Engineer: The target is a DUF4878 domain-containing protein from Chloroflexota, possibly just one domain of it: MRLILIFLLIAFPTIAQEATEEPTICQIDTTLVITLLEEAQTAADAGDFDAAREALDAAEDALNTLQAACEPPLIYDNTPEGLAQALLDATFKGDIERIFELSCQADVALAGDIDFDEMQAAIQQVDVDLSRVEYELVLQTEDYAEVAILGEIILSIGDVEQTIPADQFGGNIPVMLENERWVLCESARSGE

The starting design is a 64-residue minibinder: SEAEKIRKIFKRLIKELPELQKKIDDSDDDDDKDEYKELYLEALIPFLKVFWFMIRHGMIFKNN

Predicted starting complex, target first:
Amino acid sequence: MRLILIFLLIAFPTIAQEATEEPTICQIDTTLVITLLEEAQTAADAGDFDAAREALDAAEDALNTLQAACEPPLIYDNTPEGLAQALLDATFKGDIERIFELSCQADVALAGDIDFDEMQAAIQQVDVDLSRVEYELVLQTEDYAEVAILGEIILSIGDVEQTIPADQFGGNIPVMLENERWVLCESARSGE
Amino acid sequence: SEAEKIRKIFKRLIKELPELQKKIDDSDDDDDKDEYKELYLEALIPFLKVFWFMIRHGMIFKNN
Repeated sequence: MRLILIFLLIAFPTIAQEATEEPTICQIDTTLVITLLEEAQTAADAGDFDAAREALDAAEDALNTLQAACEPPLIYDNTPEGLAQALLDATFKGDIERIFELSCQADVALAGDIDFDEMQAAIQQVDVDLSRVEYELVLQTEDYAEVAILGEIILSIGDVEQTIPADQFGGNIPVMLENERWVLCESARSGE
Repeated sequence: SEAEKIRKIFKRLIKELPELQKKIDDSDDDDDKDEYKELYLEALIPFLKVFWFMIRHGMIFKNN
């Protein structure tokens, strides 16, 4: 029964990709989830609680697939250095949602409702080249690490360009292993 | 508090950028546009340094 959802999930991402050449906005089609919830309701009304539970389990799997298909891929090496690279990229794009995704649950749970739309707009006017940045592992235990940023950052608007030593941004990035993935975690710095 | 002081600096620095963007957009002369682009990058750098400092120290995750 969960295998049936796996087959439907494979078909759903293909259909979404055919609708656009390259998706720039996540589009969510909840039709399958709603259909499965209606099946669960019908089964429960008939007193068939085994069928209702199976339909609810299927709806949950379909919803999880929609969420995974809409989440930006976390394309980075699962190392302290790989996390630092992904975090720096998100920072210089002003991608606050991505920064939260790259952060430990303890830090995200403390987040207020912060609106950085003006900052995001300002950073998006500038081209950022991070290809000369180097990430140096300074400290690592089994589940905690600190990464330094070295090299150069290049900012440009058209032909106008400025180069910044990366170490001007200072400080080591505190990261921890959470759910088998390295993430930013300022809270872990005090909890070592 | 130090965090509140740093957030105040962040808000001050971000306000310069829209004004410089308007000057870039409104300039008719390519040399003037390039001068305003240079000023934009110069204003953006300290803003990015403060933003990165706030991220690294967990200050964007805390109220006040």

How does it sit?

Analyst: All structures and binding outcomes here are computed, not measured. The binder's second helix lies along the target, with Leu41 against the strands around target Ile157, and Leu48, Phe51 and Trp52 on a largely hydrophobic surface including target Phe92, Met119 and Phe169. Its first helix meets the target helix bearing Met119, and its tail loop reaches target Phe100.

Engineer: The first step changes the binder's leucine 41 to methionine, phenylalanine 47 to valine and phenylalanine 61 to asparagine. What happens?

Analyst: Predicted affinity is about the same, so the starting design stays. Met41 keeps most of leucine's strand contacts, Val47 holds target Met119 but loses Ile123, and Asn61 leaves target Phe100. A new salt bridge from binder Arg56 to target Glu186 may offset the losses.

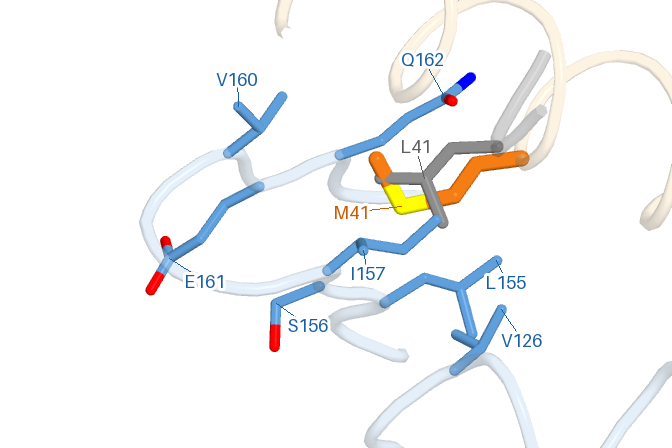
Leucine 41 to methionine near target Leu155, Ile157 and Val160, with the old side chain gray, the new one orange and target residues blue. Only one of the repeated predictions is pictured each time, with dashes for its possible hydrogen bonds; the text goes by what most predictions agree on, which may be fewer bonds.

Engineer: What about glutamate 38 to phenylalanine, tyrosine 40 to aspartate and arginine 56 to tyrosine?

Analyst: Predicted affinity is far lower, and no reliable pose emerges. Tyr40 had hydrogen-bonded to the backbone of target Ala122 and lain against Val126 and Ile157. Short, charged aspartate probably cannot do either, though any of the edits could contribute.

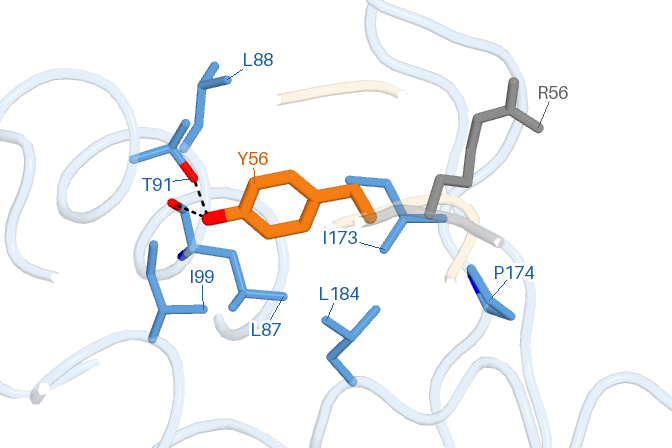
Arginine 56 to tyrosine, with target Leu87, Ile173 and Pro174.

Engineer: And lysine 49 to histidine, arginine 56 to serine and phenylalanine 61 to glutamine?

Analyst: These give lower predicted affinity. His49 loses the hydrogen bond to target Gln168, Ser56 no longer reaches target Gly171, and Gln61 exchanges target Phe100, Asp107 and Ala111 for Leu110. The losses may add up.

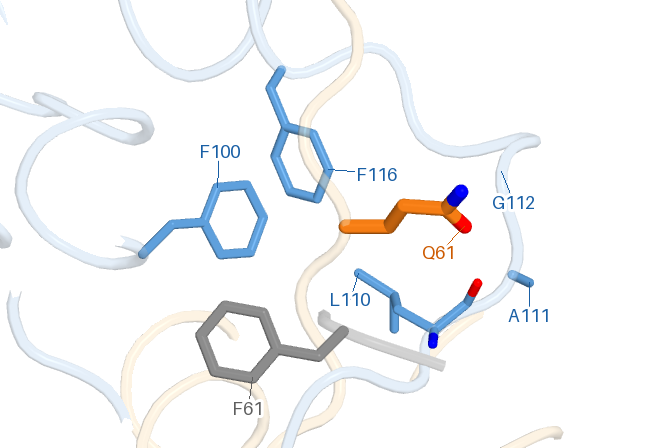
Phenylalanine 61 to glutamine near target Phe100 and Leu110, with the old binder overlaid on the new pose.

Engineer: Next come phenylalanine 10 to leucine, phenylalanine 47 to leucine and phenylalanine 61 to tyrosine.

Analyst: Predicted affinity is lower. Leu10 only grazes target Phe116 and Met119, where the ring had packed. Leu47 keeps target Met119 but not Ile123, and Tyr61 leaves target Phe100. Thinner hydrophobic packing is a plausible cause, but the edits cannot be separated.

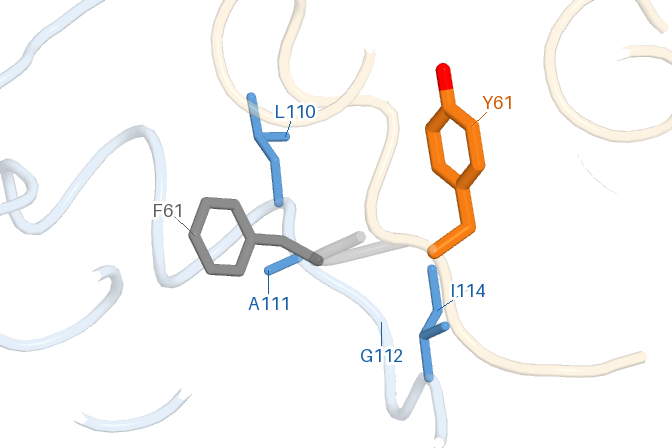
Phenylalanine 61 to tyrosine near target Leu110 and Ile114, with the old binder overlaid on the new pose.

Engineer: How do glutamate 42 to histidine, lysine 49 to serine and phenylalanine 51 to glutamine fare?

Analyst: Predicted affinity is much lower, and the binder's placement becomes uncertain. Glu42 had hardly any contact, whereas Lys49 bonded to target Gln168 and Phe51 sat against target Thr91, Ile96 and Met119. Losing that bond and putting an amide on a greasy patch could both be costly.

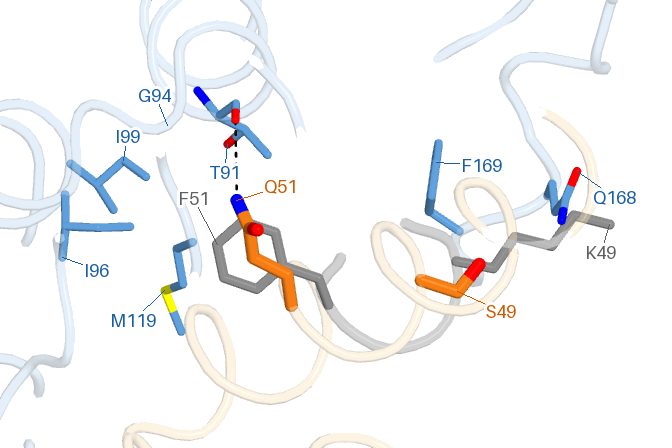
Phenylalanine 51 to glutamine and lysine 49 to serine, with target Ile96, Met119 and Gln168.

Engineer: What does serine 27 to aspartate do?

Analyst: Predicted affinity is far lower. Neither residue steadily touches the target, so contacts do not explain it. Another negative charge in this aspartate-rich binder loop might disturb the fold.

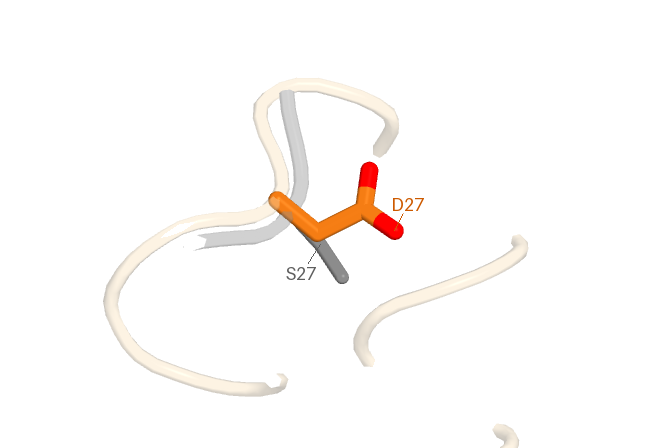
Serine 27 to aspartate, with no target residue near enough to draw.

Engineer: Now take isoleucine 45 to threonine, isoleucine 55 to valine and arginine 56 to lysine.

Analyst: Predicted affinity is higher, and all three carry forward into the best design so far. Thr45 keeps target Ile164 and adds a hydrogen bond to Gln162. Val55 stays on target Ile99 while trading Thr91 for Leu87. Arg56 had sat near the like-charged target Arg189; Lys56 instead bonds to the backbone of target Phe169, Gly170 and Gly171. Its amine seems well suited to those carbonyls, though no edit earns sole credit.

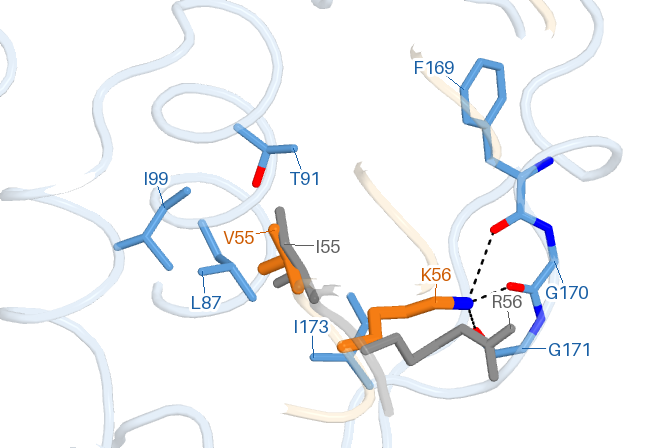
Arginine 56 to lysine and isoleucine 55 to valine, with target Leu87, Ile99 and Phe169 through Gly171.

Engineer: From there, what about tyrosine 40 to glutamine, leucine 41 to methionine and leucine 48 to phenylalanine?

Analyst: The result is much lower predicted affinity. Gln40 retains only target Ile157, losing the backbone bond to Ala122. Met41 covers less of the strands, while Phe48 keeps leucine's partners. Methionine was tolerated earlier, so suspicion falls on the missing tyrosine, although the bulkier Phe48 may also matter.

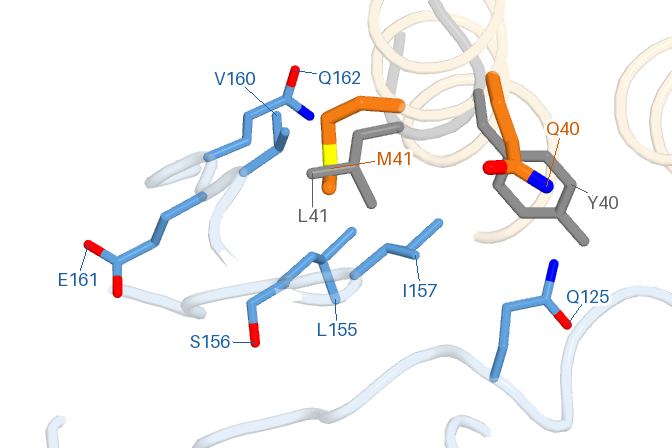
Leucine 41 to methionine and tyrosine 40 to glutamine, with target Gln125, Ile157 and Val160.

Engineer: And glutamate 38 to glutamine, leucine 44 to isoleucine and threonine 45 back to isoleucine?

Analyst: Predicted affinity hardly moves, so these are not kept. Ile44 still meets target Val126. Ile45 swaps its hydrogen bond for more packing, including target Leu155, while Gln38 now bonds to target Gln162, perhaps compensating.

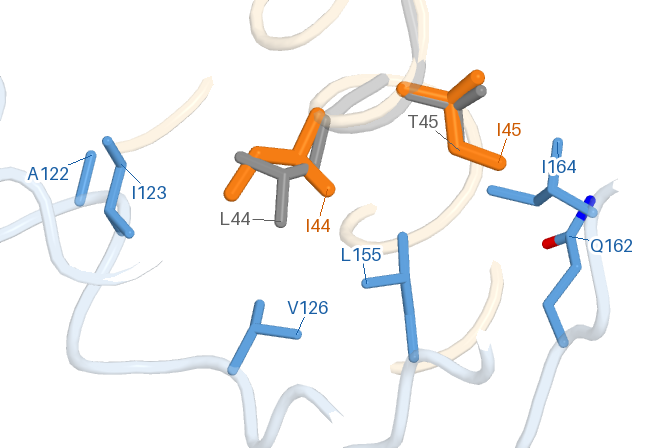
Threonine 45 to isoleucine and leucine 44 to isoleucine, with target Val126, Gln162 and Ile164.

Engineer: What comes of glycine 58 to isoleucine?

Analyst: Predicted affinity is far lower. Ile58 gains target Phe100 and Asp107, but binder Ile14 loses target Met119 and binder Thr45 loses its hydrogen bond. Glycine allows backbone turns that branched residues resist, so this loop may be distorted.

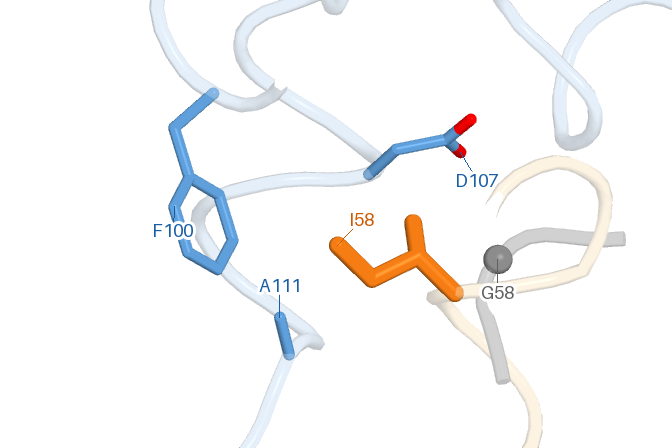
Glycine 58 to isoleucine, with target Phe100, Asp107 and Ala111.

Engineer: Then glutamate 4 to alanine, arginine 7 to valine and isoleucine 14 to alanine?

Analyst: Predicted affinity comes out lower. Positions 4 and 7 have no steady contact before or after. Ile14 had rested on target Glu118 and Met119, and alanine merely brushes Glu118, making lost bulk the likeliest explanation.

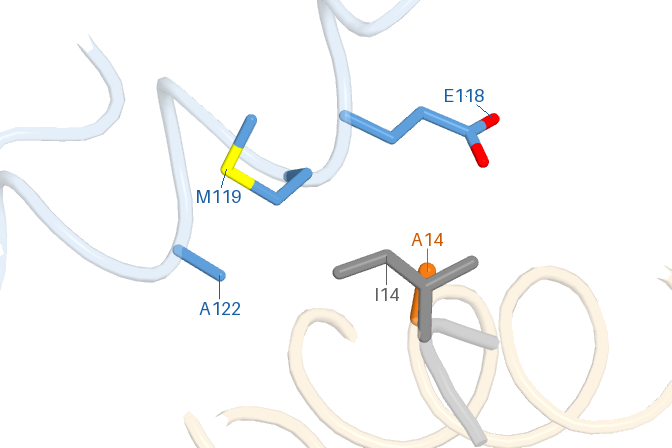
Isoleucine 14 to alanine, with target Glu118, Met119 and Ala122.

Engineer: How about leucine 17 to tyrosine?

Analyst: That leaves predicted affinity much lower. Both residues touch target Ala122, and the distant bond from binder Thr45 to target Gln162 disappears. The contacts hardly account for so large a drop; the ring may crowd the binder's helices.

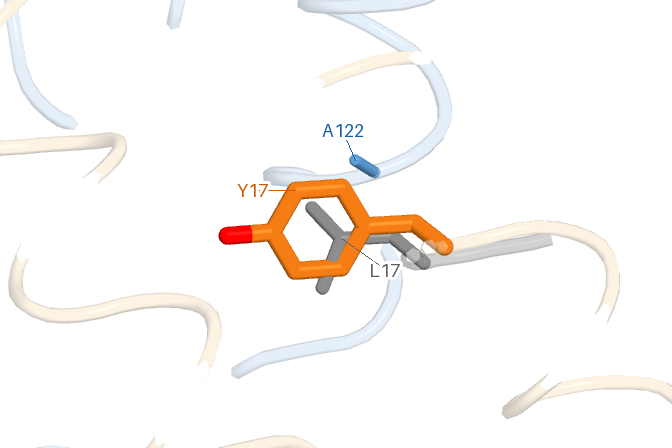
Leucine 17 to tyrosine beside target Ala122.

Engineer: And phenylalanine 51 to tyrosine?

Analyst: Predicted affinity is essentially unchanged, and phenylalanine stays. Tyr51 still packs against target Thr91 and Met119 and adds a bond to the Thr91 backbone, but binder Trp52 loses its bond to the backbone of target Phe169. The site apparently accepts either ring.

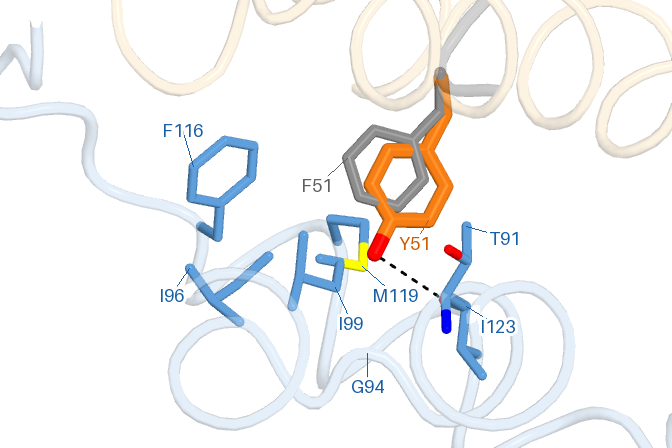
Phenylalanine 51 to tyrosine, with target Thr91, Ile96 and Met119.

Engineer: What if phenylalanine 51 to tyrosine comes with phenylalanine 10 to histidine and lysine 49 to serine?

Analyst: Then predicted affinity is far lower. The more polar His10 has no steady hold on target Phe116 or Met119, and Ser49 loses target Gln168. Since Tyr51 alone was neutral, one or both of those edits probably cause the drop.

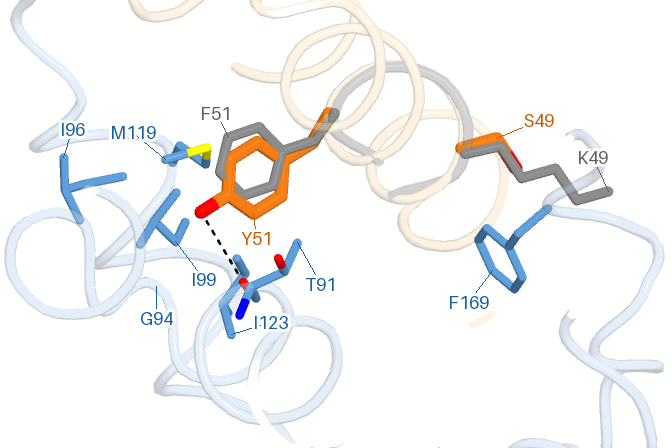
Phenylalanine 51 to tyrosine and lysine 49 to serine, with target Thr91, Met119 and Phe169.

Engineer: What about phenylalanine 47 to leucine by itself?

Analyst: Predicted affinity is higher, making this the best design so far. Leu47 keeps target Met119 and gives up Ile123, while binder Leu48 gains target Met119, binder Met54 gains target Phe116, and binder Arg7 gains target Ile114. The smaller side chain may let its neighbors settle closer. Its earlier poor showing thus probably reflects the accompanying edits or the different background.

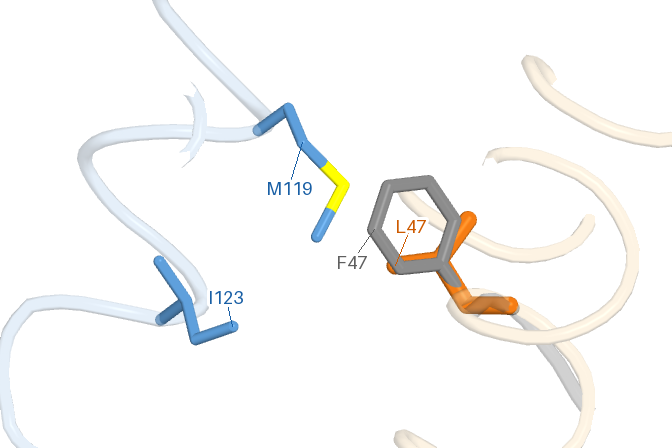
Phenylalanine 47 to leucine, with target Met119 and Ile123.

Engineer: And isoleucine 60 to leucine?

Analyst: Predicted affinity is about level, so isoleucine stays. Both cover target Ile99, Phe100 and Phe116, suggesting either hydrophobic shape fits, though binder Arg7 loses target Ile114.

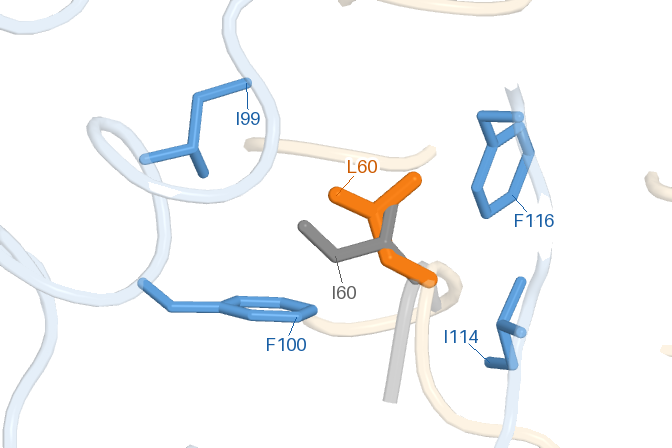
Isoleucine 60 to leucine, with target Ile99, Phe100 and Phe116.

Engineer: Which design is best overall?

Analyst: The one carrying Thr45, Leu47, Val55 and Lys56. Its predicted affinity is far higher than the starting design's, and its interface is modelled with confidence.

Its sequence is: SEAEKIRKIFKRLIKELPELQKKIDDSDDDDDKDEYKELYLEALTPLLKVFWFMVKHGMIFKNN

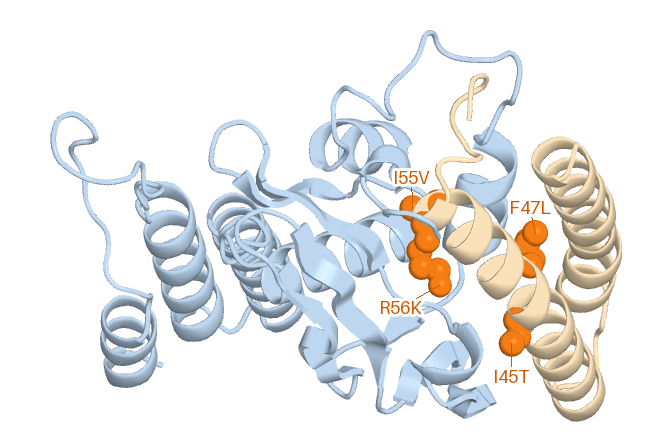
The final complex, with the target pale blue, the binder pale orange and side chains that differ from the start as orange spheres.

Engineer: So what does this target want from a binder?

Analyst: The predictions favor a hydrophobic face built from binder Leu41, Leu48, an aromatic ring at 51 and Trp52, though that tryptophan is never varied. Around target Met119, they favor binder Phe10 and Ile14, with leucine over phenylalanine at 47. Binder Val55, Ile60 and Phe61 cover the patch around target Ile99 and Phe100.

At the edges, they favor side chains that reach hydrogen-bond partners: binder Tyr40 to the target's Ala122 backbone, Lys49 to its Gln168, and Lys56 to its backbone from Phe169 to Gly171. Much of that evidence comes from grouped edits, and binder position 45 appears to accept threonine or isoleucine.

They disfavor shrinking or making polar the binder's positions 10, 14 and 40, or shortening Lys49. The clearest things to avoid, each from a lone edit, are aspartate at 27, tyrosine at 17 and isoleucine in place of Gly58.